# Antibody Fv variants against sugar fermentation stimulation protein B

The target is sugar fermentation stimulation protein B from Alphaproteobacteria.

Target sequence: MHCEDIKSELRKRYGSLASFSERVDLPRGLVSDTLRGRRSSRAEAAIAAALNLPIHKVFPKHYGFNDSSLKADNSPLQRRSHRLTAEAR

Starting Fv, numbered sequentially along each chain: VH: QVQLVQSGAEVKKPGASVKVSCKASGYIISKYGYNWMRQAPGQGLEWMGWIIAKFGVITYADKFQGRVTFTLDTSISTAYMELSRLRSDDTAVYYCARDSSEEDPDVIDKWGQGTLVTVSS VL: DVVMTQSPLSLPVTLGQPASISCRSSQSLGDDDGDILLHWYLQKPGQSPQLLIYLASNRFWGVPDRFSGSGSGTDFTLKISRVEAEDVGVYYCMQDLQYPHTFGQGTKLEIK

The predicted pose of the binder on its target:
Amino acid sequence: MHCEDIKSELRKRYGSLASFSERVDLPRGLVSDTLRGRRSSRAEAAIAAALNLPIHKVFPKHYGFNDSSLKADNSPLQRRSHRLTAEAR
Amino acid sequence: QVQLVQSGAEVKKPGASVKVSCKASGYIISKYGYNWMRQAPGQGLEWMGWIIAKFGVITYADKFQGRVTFTLDTSISTAYMELSRLRSDDTAVYYCARDSSEEDPDVIDKWGQGTLVTVSS
Amino acid sequence: DVVMTQSPLSLPVTLGQPASISCRSSQSLGDDDGDILLHWYLQKPGQSPQLLIYLASNRFWGVPDRFSGSGSGTDFTLKISRVEAEDVGVYYCMQDLQYPHTFGQGTKLEIK
Repeated sequence: MHCEDIKSELRKRYGSLASFSERVDLPRGLVSDTLRGRRSSRAEAAIAAALNLPIHKVFPKHYGFNDSSLKADNSPLQRRSHRLTAEAR
Repeated sequence: QVQLVQSGAEVKKPGASVKVSCKASGYIISKYGYNWMRQAPGQGLEWMGWIIAKFGVITYADKFQGRVTFTLDTSISTAYMELSRLRSDDTAVYYCARDSSEEDPDVIDKWGQGTLVTVSS
Repeated sequence: DVVMTQSPLSLPVTLGQPASISCRSSQSLGDDDGDILLHWYLQKPGQSPQLLIYLASNRFWGVPDRFSGSGSGTDFTLKISRVEAEDVGVYYCMQDLQYPHTFGQGTKLEIK
């Protein structure tokens, strides 16, 4: 995904990159740098989750897609505090 | 100071499963990326995958896809790796490791002590 | 996958002498922001790996200044200006440009 398209979508949904960064508890400099091409897996994950897109579709340079193992999830805190996988039960 | 403490050594038969735990002391683990690596006896390091629970992203290395599952239990600050359909060439020391969140984000800067898993007939 | 190739694989060194370890990647490790996604780890005997150098040339917290990293593109070097007894172990380079992360084969440093 082109970085200007990502910026546009984040601004439409959150008002600004600063508001997005605050909502996902990331330094704003990190999000901006990541969109400029700096490698940051946590910022890449936050952005992909916010767009509700597979991370390999948003950042194909860093995430080789070979199967369905990658996922984006917009409900991280609620799900993580009560999370059990089928295999874990 | 952050420590990653892994579960003890295990001996398994081919075809079984193993679940290795990695407890993080002294902080909330959900916002950090956690890596799993392994090292066969006398050999180098191999990355198995990565999870960041805060954003619900999991990446498995292709070699392990379909056999490995990563989970986190944030209530007890513990990450898990489960490997199924074990073979003798899965004999290795398994490591959890976290990404840094301080100076340069997402660099693996802390490793657990390792868990020896032996798969023998 | 990015293939990482180290040389030498075995490095006997006289105490107090310099050491140099080479790492080559199958593709450039620069990101679009100019960072070089190459890290160096030391695994001392019986221990877990520990971070030495990140982003090709930055020493991690607490790493002695006799360790230095350099390189760009596909060629990278770790140097130890004066080898000490506690430097014994296996050195790994690792690329962080893309998943899967991949390691070099390791360089075993020993005192001869």

All structures and binding outcomes described here come from computation, not from measurement.

## Heavy CDR1 and light CDR3

The first variant combines heavy Y34M with light D96A. Heavy Y34 has no consistent target contact, while light D96 hydrogen bonds through its backbone to target R39. Predicted binding is greatly improved, and this variant becomes the incumbent, the design on which further replacements are made.

Heavy M34 also lacks a steady contact, and light A96 only grazes R39. The pose shifts, bringing heavy Y32 against target R42, while heavy D106 loses its hydrogen bond to target S40 and its packing with R42. The benefit may lie in how the loops settle, but neither replacement can be credited alone.

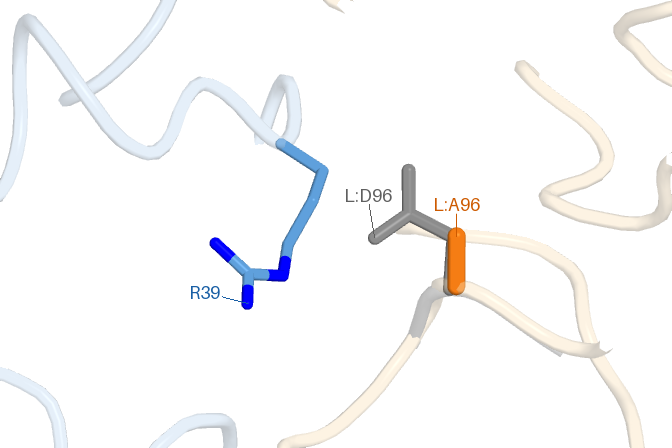
Light D96A beside target R39, with the old side chain in gray, the new one in orange and the target in blue. Each close-up shows one of several predicted models, with close polar atoms joined by dashes; the discussion ignores those that don't recur across predictions.

## Heavy CDR2, heavy CDR3 and light CDR1

Heavy E102Y changes a CDR3 residue with no steady target contact, and the accompanying light L37Q changes a CDR1 residue lying against target R39. The variant ranks lower than the incumbent. Light Q37 still rests on R39, and target R42 gains a hydrogen bond from the heavy Y102 backbone and a salt bridge with heavy D106. However, the shifted pose breaks the backbone bond between light D32 and target G37 and brings light D33 near target D33. That loss and the like-charge repulsion may outweigh the gains.

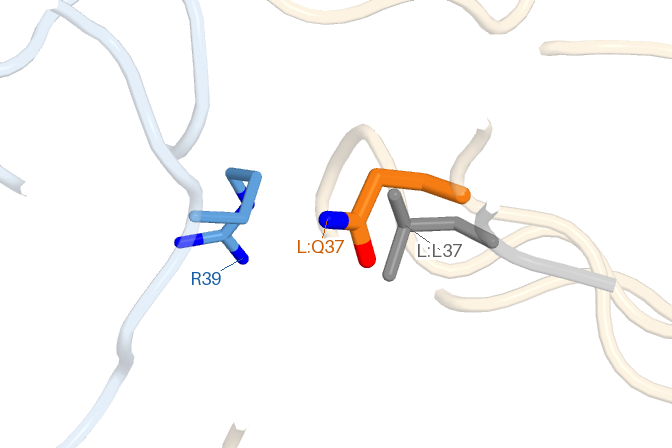
Light L37Q next to target R39.

In heavy V57F/D106S, the outgoing CDR2 valine sits against target A45 and I55, and the CDR3 aspartate hydrogen bonds to the backbone of target S41. Computed binding goes down sharply, and the complex cannot be modelled reliably. Phenylalanine may crowd the helical surface, and serine may be a poor substitute for a carboxylate that accepts a backbone hydrogen bond. Either could be responsible.

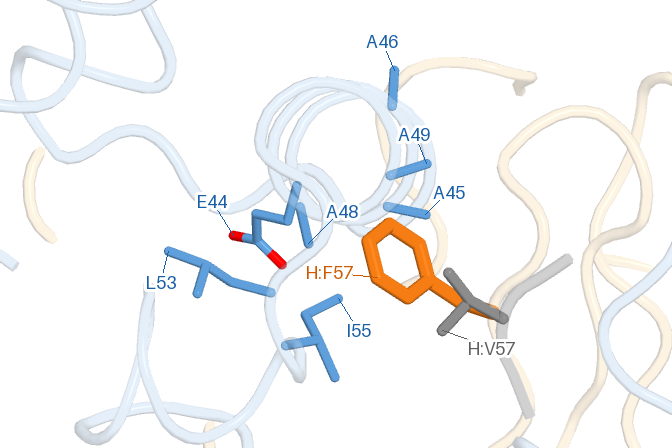
Heavy V57F laid onto the incumbent's pose, near target A45, A46, A49 and I55.

The next variant pairs heavy K54Q, at a CDR2 position just within reach of target V24 and D25, with light L37D, which removes the leucine against target R39. Predicted binding is essentially unchanged, so the incumbent stays. Heavy Q54 hydrogen bonds to the V24 backbone, but light D37 hardly meets R39 despite its complementary charge. As the pose moves, heavy K31 and D99 gain hydrogen bonds to target R42 and S41, while light D31 and D32 lose theirs to target R39 and G37. The gains and losses plausibly cancel.

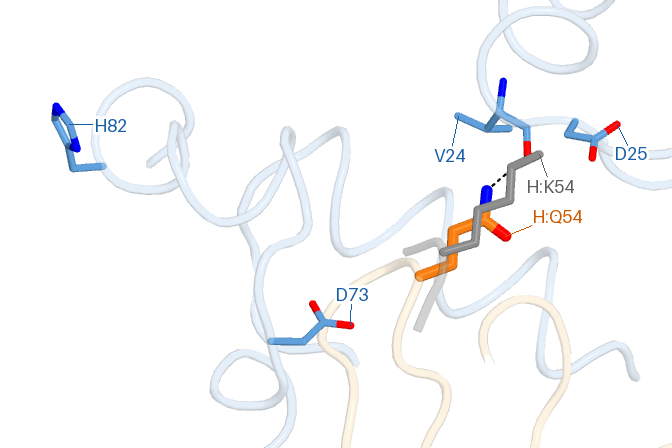
Heavy K54Q with target V24 and D25.

Heavy S101I/D106S alters two CDR3 residues: S101, which brushes target R42, and D106, with its bond to the target S41 backbone. This variant ranks far lower and yields no dependable pose. Two variants carrying D106S have now fared alike, which suggests that the aspartate is an anchor, although it is never replaced alone.

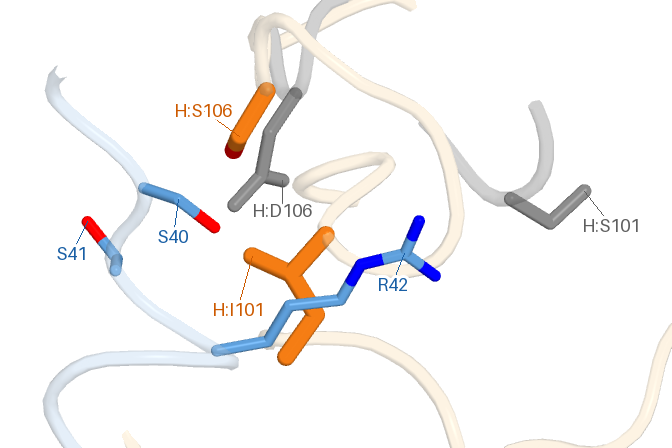
Heavy S101I/D106S superimposed on the incumbent's pose, with target S40, S41 and R42.

Heavy P105D replaces a CDR3 proline that makes no lasting contact with the target. Computed binding goes up, and the replacement is carried forward in a new incumbent. D105 forms a salt bridge with target R38, and in the adjusted pose light Y99 adds a backbone-to-backbone hydrogen bond with target G64. An acid beside this arginine-rich stretch is the likely benefit, though releasing the proline's backbone constraint may contribute.

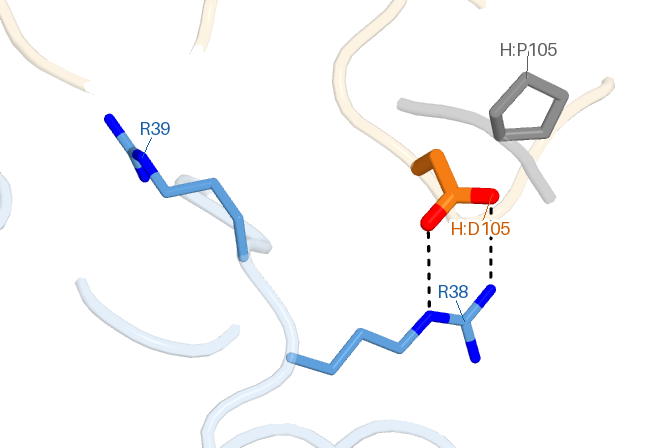
Heavy P105D alongside target R38 and R39.

Heavy F55D/V57L changes two hydrophobic CDR2 residues. F55 covers target V24, A45 and A46, while V57 meets target A45 and I55. Predicted binding is greatly reduced, and no reliable placement emerges. Burying a charge on this nonpolar patch would probably be costly, and leucine may fit poorly where the shorter valine sits.

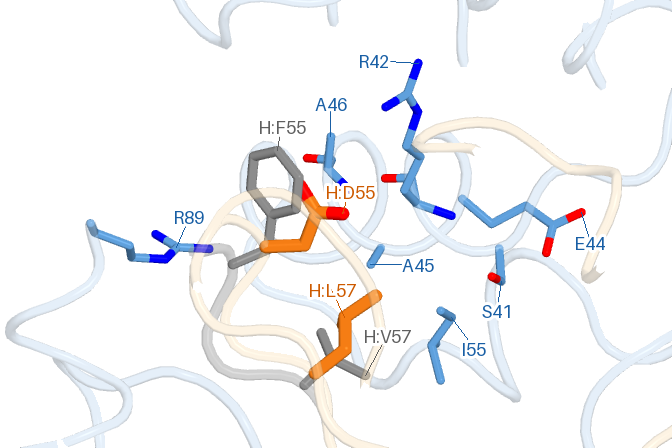
Heavy F55D/V57L laid onto the incumbent's pose, around target A45, A46 and I55.

Light D32W replaces a CDR1 aspartate that lies against target G37, shares a backbone hydrogen bond with it, and forms a salt bridge with target K61. The variant ranks far below the incumbent. Tryptophan contacts target R36 and G37 but cannot keep the salt bridge. Its neighbors are disturbed too: light D31 and D33 lose their packing with target R38, and D31 loses its bond to the target R39 backbone. The bulky ring appears to unseat the loop.

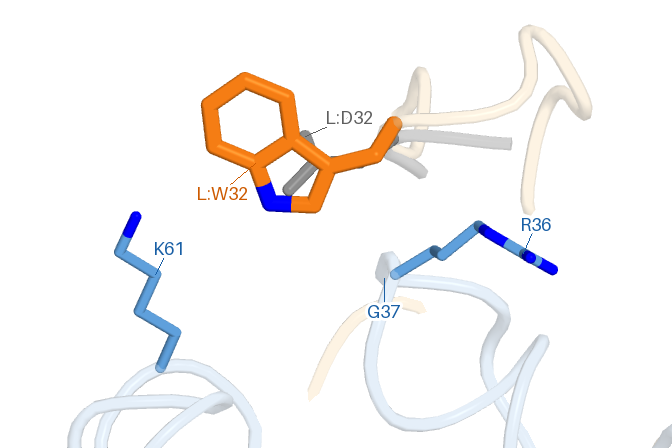
Light D32W among target R36, G37 and K61.

## Heavy CDR2 and neighboring CDR1

Heavy A53N enlarges a CDR2 residue in marginal contact with target A88. The ranking is about the same, and the incumbent is retained. Although the pose shifts, N53 finds no steady partner, which suggests that this side chain contributes little directly.

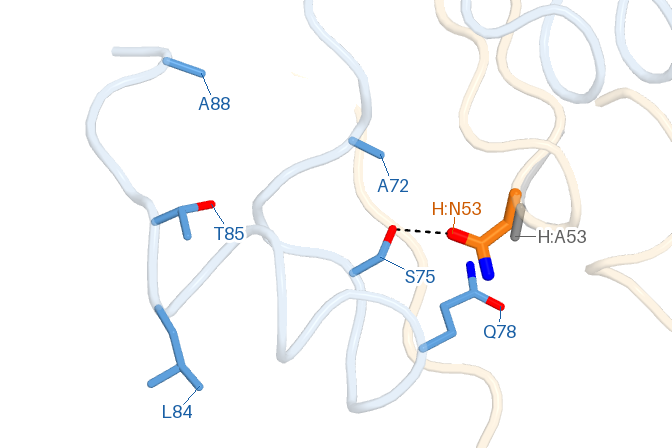
Heavy A53N with nearby target residues, including L84, T85 and A88.

Heavy Y32F/A53G removes the hydroxyl from the CDR1 tyrosine resting on target R42, along with the methyl group near target A88. Computed binding goes down steeply. F32 still lies against R42 and G53 has no steady contact, while the altered pose separates light D31 from target R38. These contacts do not explain so large a drop. Glycine may loosen the loop, or the hydroxyl may have a structural role.

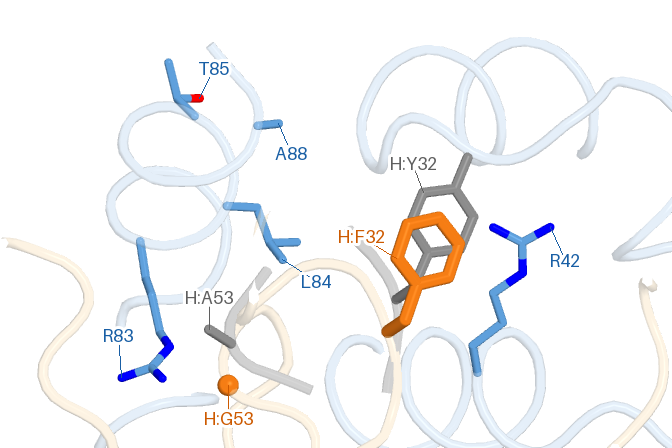
Heavy Y32F/A53G with target R42, T85 and A88.

Heavy G56W/T59L adds bulk at two CDR2 positions that only skim target T85 and Y63, respectively. Predicted binding is reduced. In a shifted pose, W56 leans on target R79 and R83, L59 meets Y63, and light L97 gains packing with target R39. The extra contact brings no net benefit, perhaps because the loop accommodates the larger side chains with strain.

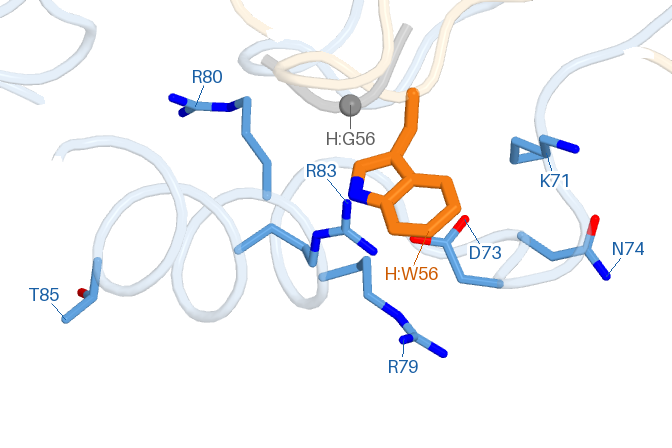
Heavy G56W near target R79, R83 and T85.

Heavy G56A adds only a methyl group to the same glycine near target T85. Computed binding holds about level, and the replacement is not kept. A56 makes just a glancing contact with target L77. Glycine therefore seems dispensable here, so the preceding loss more likely reflects tryptophan's size or T59L.

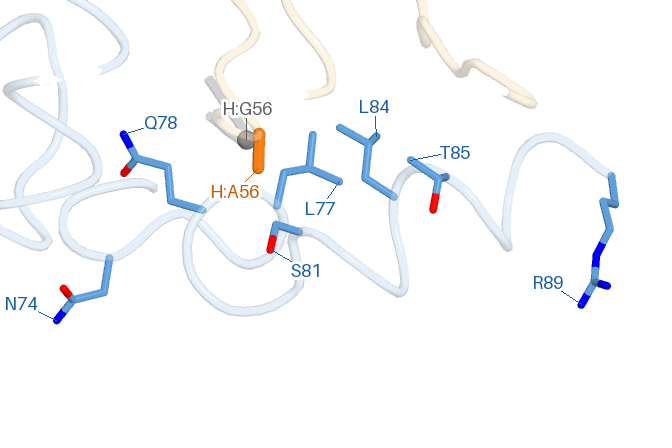
Heavy G56A near target L77 and T85.

## Heavy CDR3 and the surrounding loops

In heavy V57L/D104T, the replaced residues are the valine against target A45 and I55 and an aspartate that now forms a salt bridge with target R42. The variant ranks much lower, with a pose too uncertain to interpret. Losing the charge may matter, but all three variants that enlarge V57 lack a reliable pose. That points to a tight fit around valine, although each carries a second replacement.

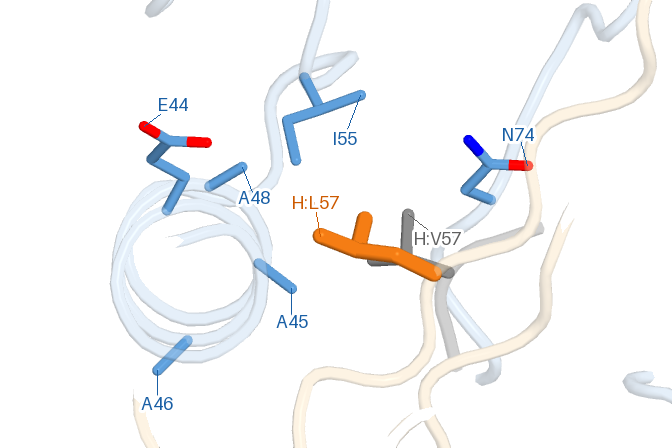
Heavy V57L superimposed on the incumbent's pose, beside target A45, A46 and I55.

Heavy E103I comes together with light D33I. Heavy E103 has no regular target partner, whereas light D33, in CDR1, touches target R38 and sits close to the like-charged target D33. Predicted binding is improved, and both replacements enter the incumbent. Heavy I103 still makes no steady contact, while light I33 lies against both R36 and R38 of the target. Isoleucine probably relieves the repulsion and suits the aliphatic stems of the arginines, but a contribution from E103I cannot be excluded.

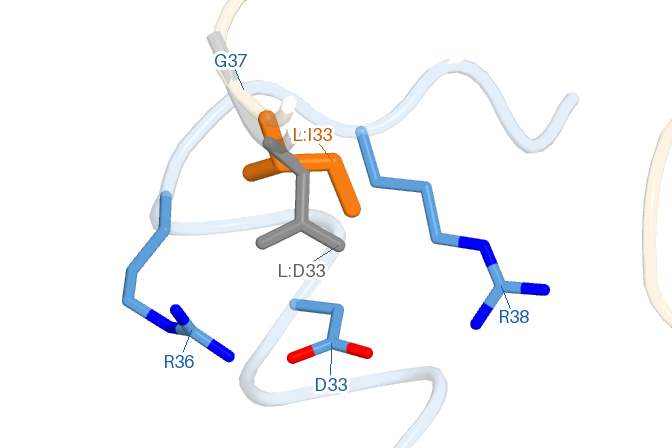
Light D33I with target D33, R36, G37 and R38.

Heavy F55H/D104Y exchanges the phenylalanine over target V24, A45 and A46 and the aspartate paired with target R42. Computed binding goes down. H55 keeps the two alanines but loses V24, and Y104 rests on target R38 with no salt bridge to R42. The pose shifts to give heavy W47 a contact with target F65, and heavy D62 and Q65 contacts with target S69. Meanwhile, target R39 loses its salt bridge with heavy D106 and its hydrogen bond with light D31. The new contacts apparently cannot make up for weaker nonpolar coverage and lost charge pairs.

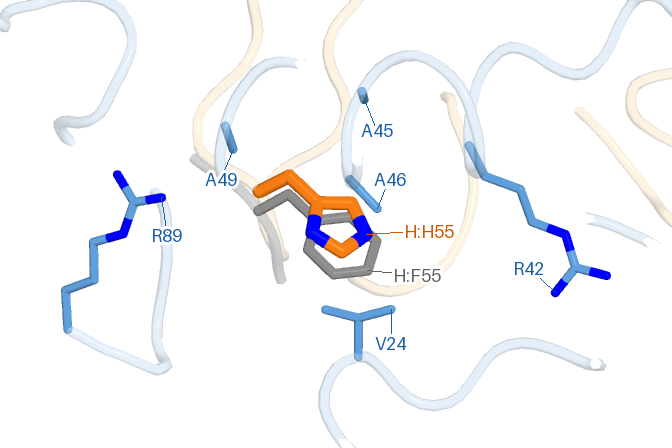
Heavy F55H facing target V24, R42, A45 and A46.

## The whole interface

The best design carries heavy Y34M/E103I/P105D and light D33I/D96A. It ranks far higher than the start, and its interface is predicted with confidence.

Final Fv: VH: QVQLVQSGAEVKKPGASVKVSCKASGYIISKYGMNWMRQAPGQGLEWMGWIIAKFGVITYADKFQGRVTFTLDTSISTAYMELSRLRSDDTAVYYCARDSSEIDDDVIDKWGQGTLVTVSS VL: DVVMTQSPLSLPVTLGQPASISCRSSQSLGDDIGDILLHWYLQKPGQSPQLLIYLASNRFWGVPDRFSGSGSGTDFTLKISRVEAEDVGVYYCMQALQYPHTFGQGTKLEIK

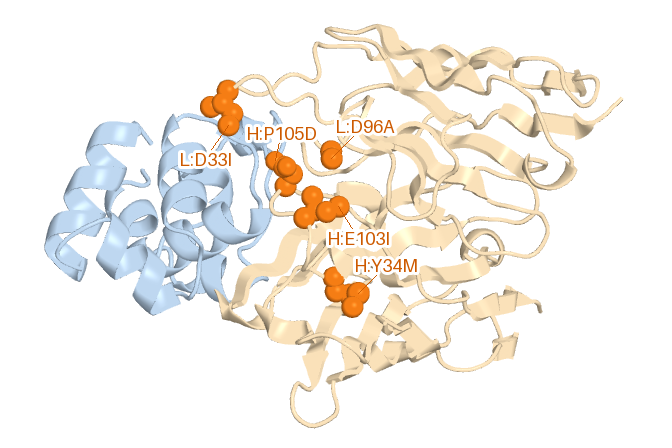
The final complex, with the target in pale blue, the binder in pale orange and side chains that differ from the start as orange spheres.

The predictions favor acidic residues in heavy CDR3 facing the target's arginines: heavy D104 with R42, D105 with R38, and D106 with R39. Heavy D106 also hydrogen bonds to target S41, while heavy Y32, W50 and I52 supply aromatic and aliphatic packing around S41 and R42. On the nonpolar patch of target V24, A45, A46 and I55, the favored side chains are a hydrophobic ring at heavy 55 and a compact valine at heavy 57.

In the light chain, the models favor keeping D31 and D32 along target G37 to R39, with aliphatic side chains at light 33 and 37 against the arginines. Light L97, Q98 and Y99 engage target K61 to F65, largely through hydrogen bonds involving backbone, though no variant tests them.

The predictions argue against enlarging heavy V57, making heavy F55 polar, removing the acids at heavy 104 and 106, or placing a bulky ring at light 32. Only the last rests on a single replacement. Heavy Y32F/A53G and G56W/T59L are also disfavored as pairs. Negative charge appears useful where it can pair with an arginine and stay clear of target D33, and added contact is a poor trade when it displaces the existing hydrogen bonds.